# Varying a minibinder against CinA

The target is the competence/damage-inducible protein CinA C-terminal domain protein from Spirochaetales.

Target sequence: MAKAEILVERLKAAGKFLAAAESCTAGMAADMIARVPGASAVFWGSFVTYTLDAKMKMLGVSRECLQKHGAVSRETACAMAQGALEKSGADFAFSVTGLAGPDGDGSPNPVGLVWIGLARQGIEARAACFHFTGDRNEVRQRAAETAIEELLKYIESTLEKTQQ

Starting binder: RAYRVASDFDEEELDEEERKVYEKYAKSNPQPVQVLMLALQMLKDPEVTDKELENARDWADKVAPDDEEFMKLFNEKMEKLRAKVEEKRRQQ

Here is the predicted structure of the unmutated complex.
């Protein structure tokens, strides 16, 4: 919540928009942003791509990427963030894809593992991976909060370079 | 709790043996690196619990059980963590 307020203020001051791509958080990150008064000036929207098919159809994540790397991977998180950026025309995007539990997905990935992608126009997308403790909804909550924090850090470093 | 276990834009200070694991796996199968990073982050966390240690061990057993050098290094980290958790419990 406090990080979402700072995020909105920084984007507002810069005249920039953000878009989101959410899987396991299913709109929770978008809700955290939308609760901030003035969010409509900076928040384009969120793609809730809960299934593999939704990731392909909405965000253009390739079938090859999903087959080779799976939905919970660096490559898929990057592709989701890039897709959200391209489809929205926003200045920044983040993505969230992970295993909230209680069951795994049959891969070696543990429950609580979440990839967060970050994208910006003209720059190759990048990602970070986190392991969250807690039950399904605690993982979803922490993942959404962390995505906002990671985007804020990314935006702040980007805006500082530009204004220098 | 949230433990950062991989990033395209962060570096961790690694000792020689930890760096060998990183170099062995980073370009092919990142999971052993992620598990190592989890253990290193847990060593910095004063609030790590037995349940979290069990989860980390379960993950390591799935990702590189046949890599004796990796498992030796990981188990050394786990022994330090167990000692840390036990010491904290005695102080409570």
């Amino acid at each position: 919540m406090a990080k979402a307020e700072i995020l909105v203020e920084r984007l507002k001051a810069a005249g920039k928009f953000l878009a989101a791509a959410e899987s396991c958080t299913a709109g929770m990150a978008a809700d955290m942003i939308a609760r901030v008064p003035g969010a409509s000036a900076v928040f384009w929207g969120s793609f809730v791509t809960y299934t593999l098919d939704a990731k392909m159809k909405m965000l253009g994540v390739s079938r090859e990427c999903l087959q080779k790397h799976g939905a919970v991977s660096r490559e898929t998180a990057c592709a989701m963030a890039q897709g959200a950026l391209e489809k929205s025309g926003a200045d920044f995007a983040f993505s969230v894809t992970g295993l909230a539990g209680p069951d795994g997905d049959g891969s070696p990935n543990p429950v609580g593992l979440v990839w967060i992608g970050l994208a910006r126009q003209g720059i190759e997308a990048r990602a970070a991976c986190f392991h969250f403790t807690g039950d399904r909804n605690e993982v979803r909550q922490r993942a959404a909060e962390t995505a906002i924090e990671e985007l804020l850090k990314y935006i702040e470093s980007t805006l500082e370079k530009t204004q220098q | 709790r949230a433990y950062r276990v991989a990033s395209d834009f962060d570096e961790e200070e690694l000792d020689e043996e930890e760096r060998k694991v990183y170099e062995k796996y980073a370009k092919s199968n990142p999971q052993p690196v992620q598990v190592l990073m989890l253990a290193l982050q847990m060593l910095k966390d004063p609030e790590v619990t037995d349940k979290e240690l069990e989860n980390a061990r379960d993950w390591a057993d799935k990702v590189a059980p046949d890599d004796e050098e990796f498992m030796k290094l990981f188990n050394e980290k786990m022994e330090k963590l167990r000692a840390k958790v036990e010491e904290k419990r005695r102080q409570q």

All structures and binding outcomes here are computer predictions, not measurements.

## Trial 1: A2Q/W59L

Problem: What happens when the binder's Ala2 becomes glutamine and its Trp59 becomes leucine?

Solution: With A2Q/W59L, computed binding goes down sharply, and the starting design remains the incumbent. Ala2, on the binder's strand, rests against target Phe132, while Trp59 in helix 3 covers target Pro110 and Leu113. The variant cannot be placed reliably. Glutamine may crowd one site or leucine underfill the other.

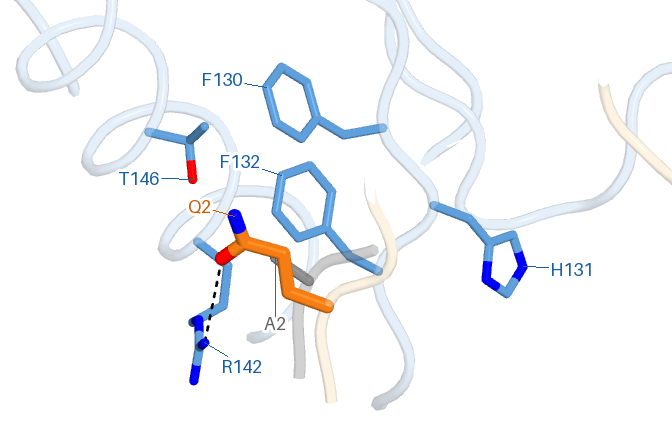
A2Q, with the old side chain gray, the new one orange and target residues, including Phe132, blue. Each close-up shows one of several predicted models, with close polar atoms joined by dashes; the text follows the consensus of the predictions, so the two can differ.

## Trial 2: W59I

Problem: How does isoleucine compare with tryptophan at binder position 59?

Solution: W59I is predicted to bind far worse, and its placement is uncertain. This time the mutation stands alone. Isoleucine is hydrophobic too, but probably cannot span target Pro110 and Leu113 as the broad indole ring does.

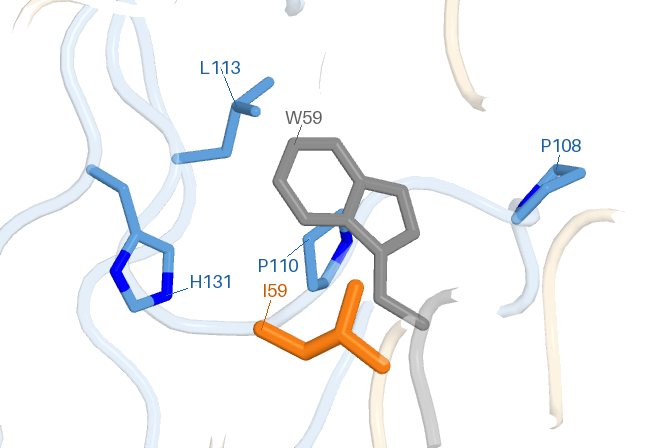
W59I beside target Pro108, Pro110, Leu113 and His131.

## Trial 3: Q34A

Problem: What follows from shortening Gln34, in the binder's helix 2, to alanine?

Solution: Q34A underperforms in silico. Gln34 only grazes target Trp115 and Cys129, yet without it the model finds no dependable binding arrangement. Such light contacts do not readily explain the decline.

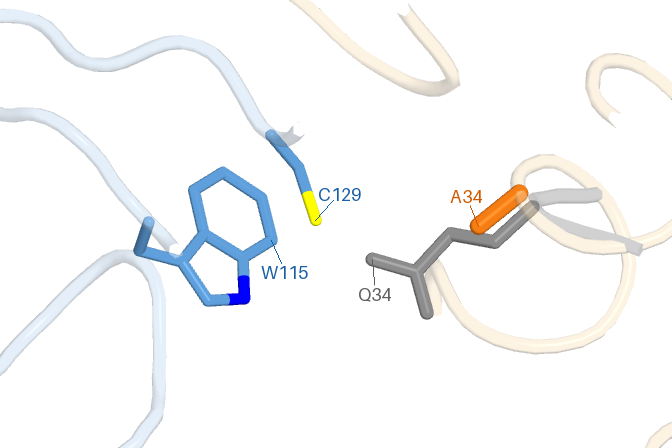
Q34A near target Trp115 and Cys129.

## Trial 4: Y3E/F9Y

Problem: What if the binder's Tyr3 becomes glutamate and its Phe9 becomes tyrosine?

Solution: Y3E/F9Y comes out far behind in the prediction, with no trustworthy complex. In the incumbent, Tyr3 pairs its backbone with target His131, and the loop residue Phe9 lies against target Leu118 and Arg126. Glutamate may favor the strand less, and an added hydroxyl may be costly to bury. Either or both could be responsible.

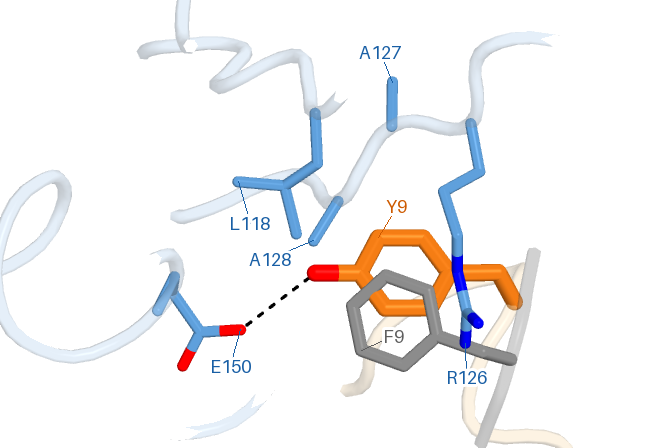
F9Y with target residues including Leu118 and Arg126.

## Trial 5: D8L

Problem: How does leucine fare in place of the binder's loop residue Asp8?

Solution: D8L is expected to reduce affinity greatly. Asp8 forms a salt bridge with target Arg74, leans on Arg126, and hydrogen-bonds to the Ala127 backbone through both its main chain and its side chain. The variant's position is uncertain, but leucine offers neither charge nor side-chain hydrogen bonds, which likely explains the loss.

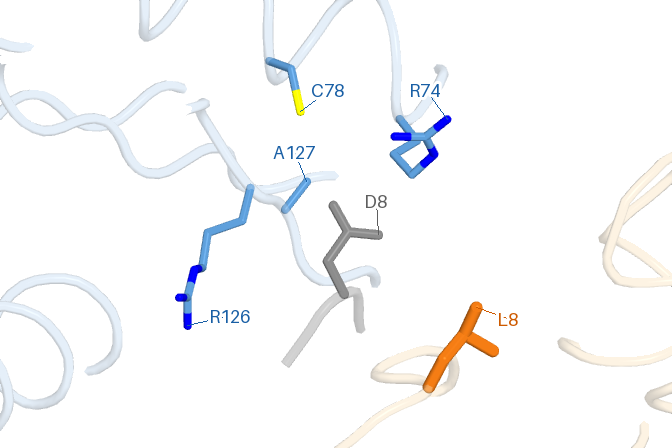
D8L laid onto the earlier design's pose, near target Arg74, Arg126 and Ala127.

## Trial 6: R1S/R4H

Problem: What comes of exchanging the binder's Arg1 for serine and Arg4 for histidine?

Solution: Computed binding goes down with R1S/R4H. Arg1 hydrogen-bonds to target Thr133 through its backbone. Arg4, on the strand, lies against target Phe130 and forms a salt bridge with Glu150, though close to the like-charged Lys153. Histidine may fit Phe130 less well, but with paired mutations and no reliable structure, the cause stays open.

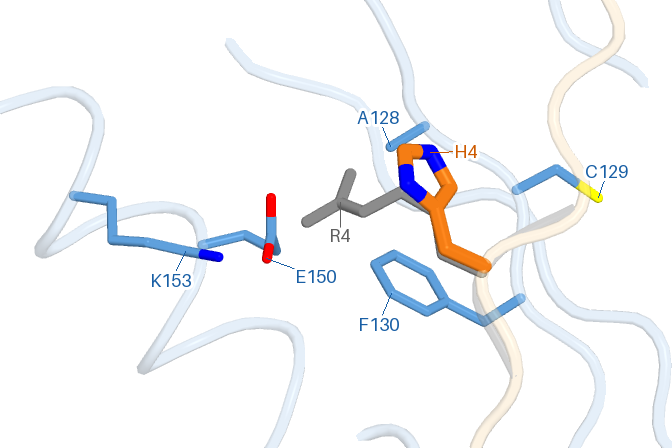
R4H near target Phe130, Glu150 and Lys153.

## Trial 7: R1N/Q31R

Problem: Where do asparagine at position 1 and arginine at position 31 leave the binder?

Solution: R1N/Q31R underperforms by a wide margin in silico and has no well-defined placement. Gln31, in helix 2, touches target Pro108 and hydrogen-bonds to Asn109. A longer, charged arginine may suit that loop poorly, although the mutation beside target Thr133 could also contribute.

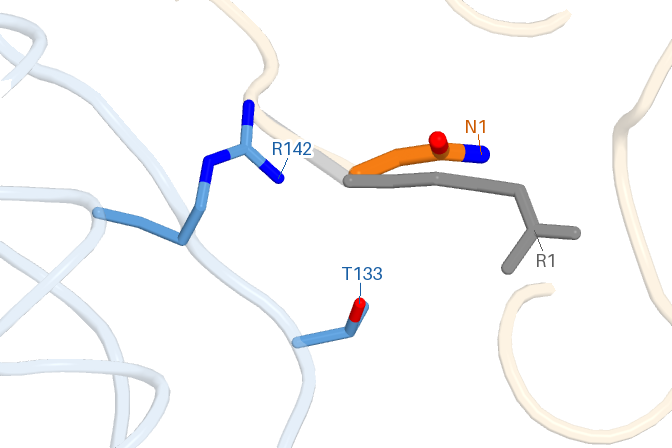
R1N beside target Thr133 and Arg142.

## Trial 8: N55V

Problem: What does valine do in place of Asn55 in the binder's helix 3?

Solution: N55V is predicted to bind far better and becomes the incumbent. Asn55 has no lasting contact with the target, whereas Val55 nestles against target Pro110 and His131. A compact nonpolar side chain plausibly suits these rings better than an amide does. Elsewhere, binder Arg1 gains packing on target Thr133 and binder Asp8 on target Arg74 and Ala127, while binder Ser7 loosens from target Ala128.

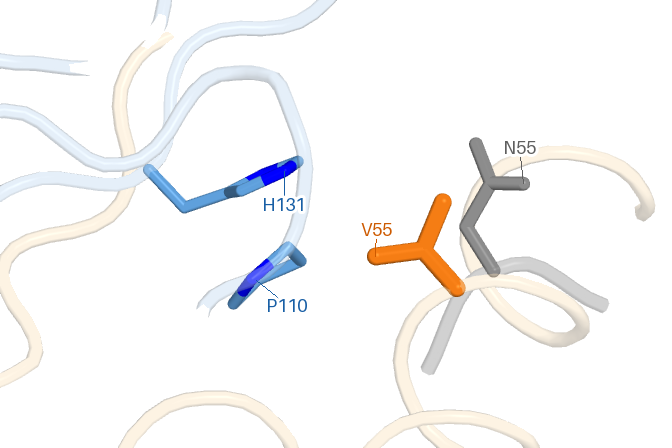
N55V beside target Pro110 and His131.

## Trial 9: P32I/R89K

Problem: With Val55 in place, what if binder Pro32 becomes isoleucine and Arg89 becomes lysine?

Solution: P32I/R89K comes out ahead in the prediction, and both mutations are carried forward. Neither position contacts the target consistently, before or after, so the interface offers no explanation. Removing proline might steady helix 2, but that cannot be separated from the change in helix 4.

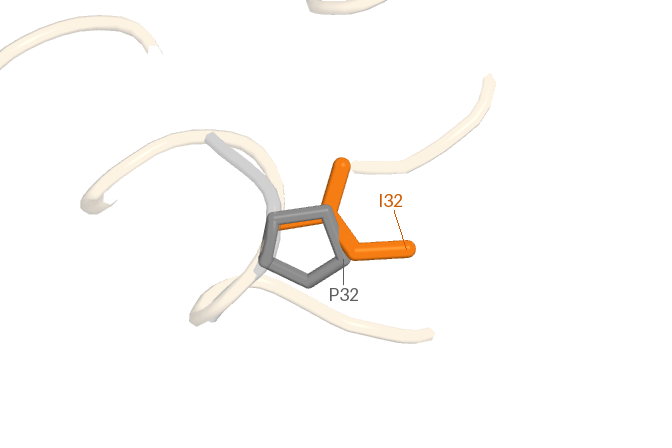
P32I, with no target residue close enough to be drawn.

## Trial 10: V55T/L73E

Problem: How does the binder respond to threonine for Val55 and glutamate for Leu73?

Solution: V55T/L73E sends computed binding steeply down. Threonine resembles valine in shape but is polar, and the contacts with target Pro110 and His131 lapse. Binder Trp59 also loses target Leu113, and packing on target Thr133 recedes, although helix 2 gains contacts. Position 73 makes no steady target contact, but a charge there may unsettle helix 4, so threonine cannot take all the blame.

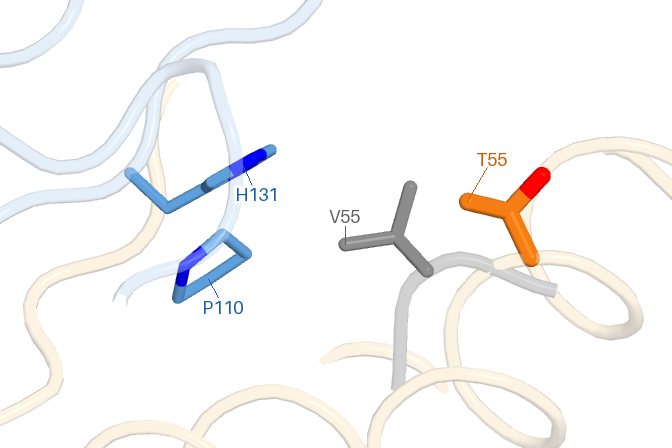
V55T next to target Pro110 and His131.

## Trial 11: S7E/Q41D

Problem: What is the effect of making binder positions 7 and 41 acidic?

Solution: S7E/Q41D is expected to reduce affinity. Ser7, on the strand, just brushes target Ala127 and Ala128, and glutamate keeps no regular contact there. Position 41 in helix 2 has none in either form. These small differences leave the result largely unexplained.

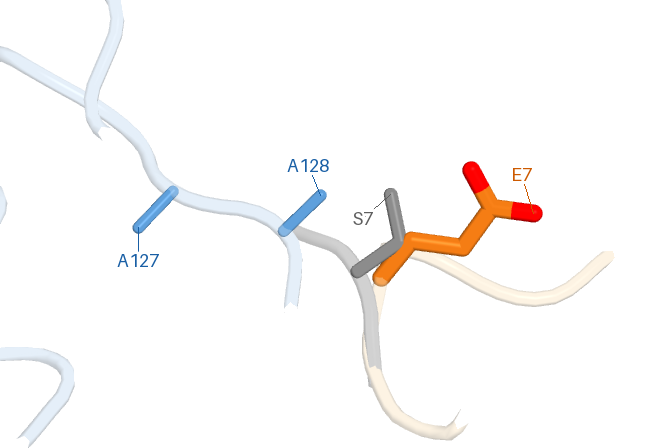
S7E near target Ala127 and Ala128.

## Trial 12: V5A

Problem: What happens when Val5, on the binder's strand, is trimmed to alanine?

Solution: V5A falls far behind in the prediction. The backbone hydrogen bond to target Cys129 survives, but the packing against it disappears. Among other shifts, neighboring binder Ala6 loses contact with target Trp115. Valine's branched side chain probably provides both nonpolar contact and a preference for strand geometry.

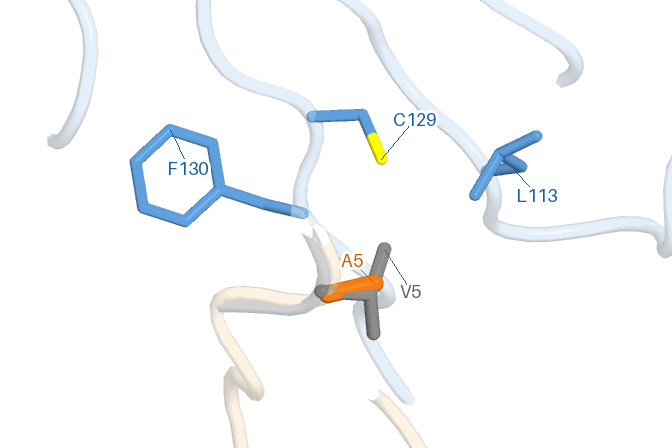
V5A with target Leu113, Cys129 and Phe130.

## Trial 13: R1Q/R4M

Problem: How do glutamine and methionine compare with the binder's Arg1 and Arg4?

Solution: R1Q/R4M outperforms the incumbent in silico and replaces it. Gln1 keeps the backbone hydrogen bonds to target Thr133, though not the packing. Met4 still lies against target Phe130, giving up both the salt bridge to Glu150 and the like-charge approach to Lys153. The salt bridge therefore looks dispensable. A flexible, neutral chain may suit this mixed-charge patch, but neither mutation is tested alone.

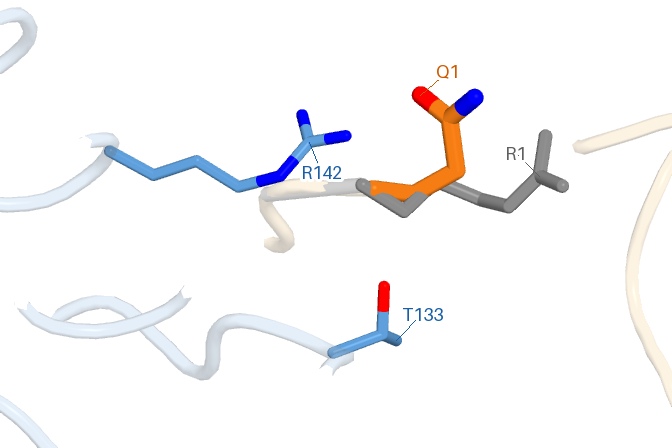
R1Q beside target Thr133 and Arg142.

## Trial 14: V5K

Problem: What does lysine bring to binder position 5?

Solution: V5K is predicted to bind much worse. The binder adopts a different pose, in which Lys5 has neither valine's backbone bond to target Cys129 nor its packing. As with alanine, the likely lesson is that this site favors a branched, nonpolar residue.

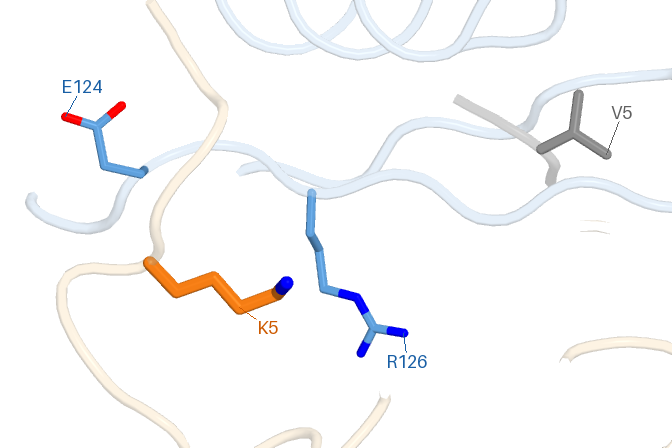
V5K with the old binder laid onto the new pose, near target Glu124 and Arg126.

## Trial 15: K62R

Problem: What results from swapping Lys62, in the binder's helix 3, for arginine?

Solution: K62R leaves computed binding about level, so the incumbent stays. Arginine keeps lysine's contact with target Pro108 and adds a hydrogen bond to its backbone, while binder Val55 loses touch with target Pro110. The gain and loss may cancel.

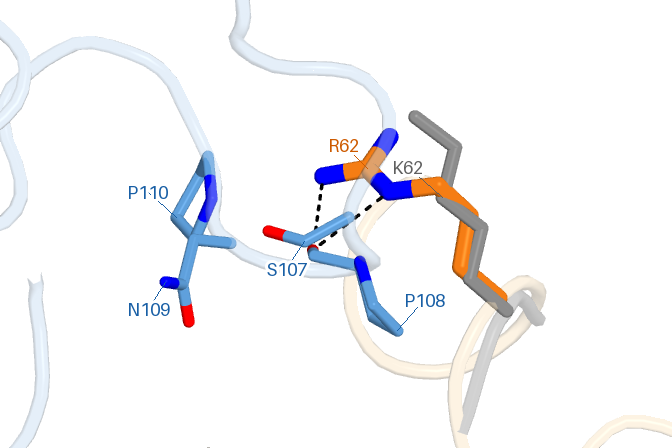
K62R beside target Ser107, Pro108, Asn109 and Pro110.

## What this target wants from a binder

The best design comes from trial 13. It carries R1Q/R4M/P32I/N55V/R89K and is predicted to bind far better than the start.

Final binder: QAYMVASDFDEEELDEEERKVYEKYAKSNPQIVQVLMLALQMLKDPEVTDKELEVARDWADKVAPDDEEFMKLFNEKMEKLRAKVEEKKRQQ

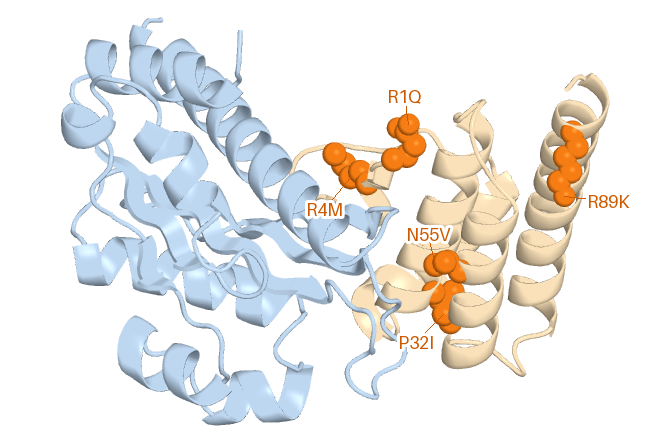
The final complex, with the target pale blue, the binder pale orange and side chains that differ from the start as orange spheres.

The predictions favor a binder whose first residues pair, backbone to backbone, with target Thr133, His131, Cys129 and Ala127. Along this stretch, the preferred design sets small Ala2 against target Phe132, neutral Met4 against Phe130, branched Val5 against Cys129 and Ala6 against Trp115. In the following loop, acidic Asp8 meets target Arg74, and aromatic Phe9 meets target Leu118, Arg126 and Tyr154.

They also favor nonpolar cover from binder helix 3, with compact Val55 on target Pro110 and His131 and broad Trp59 on target Pro110 and Leu113. Around these, binder Gln31 bonds to target Asn109, binder Lys62 and Val63 touch target Pro108, and binder Glu52 touches target Thr133.

The clearest things to avoid, by these predictions, are shrinking or charging binder Val5, making Asp8 hydrophobic and trading Trp59 for a smaller aliphatic residue. Trimming Gln34 also costs computed binding, and a polar residue at position 55 appears unfavorable.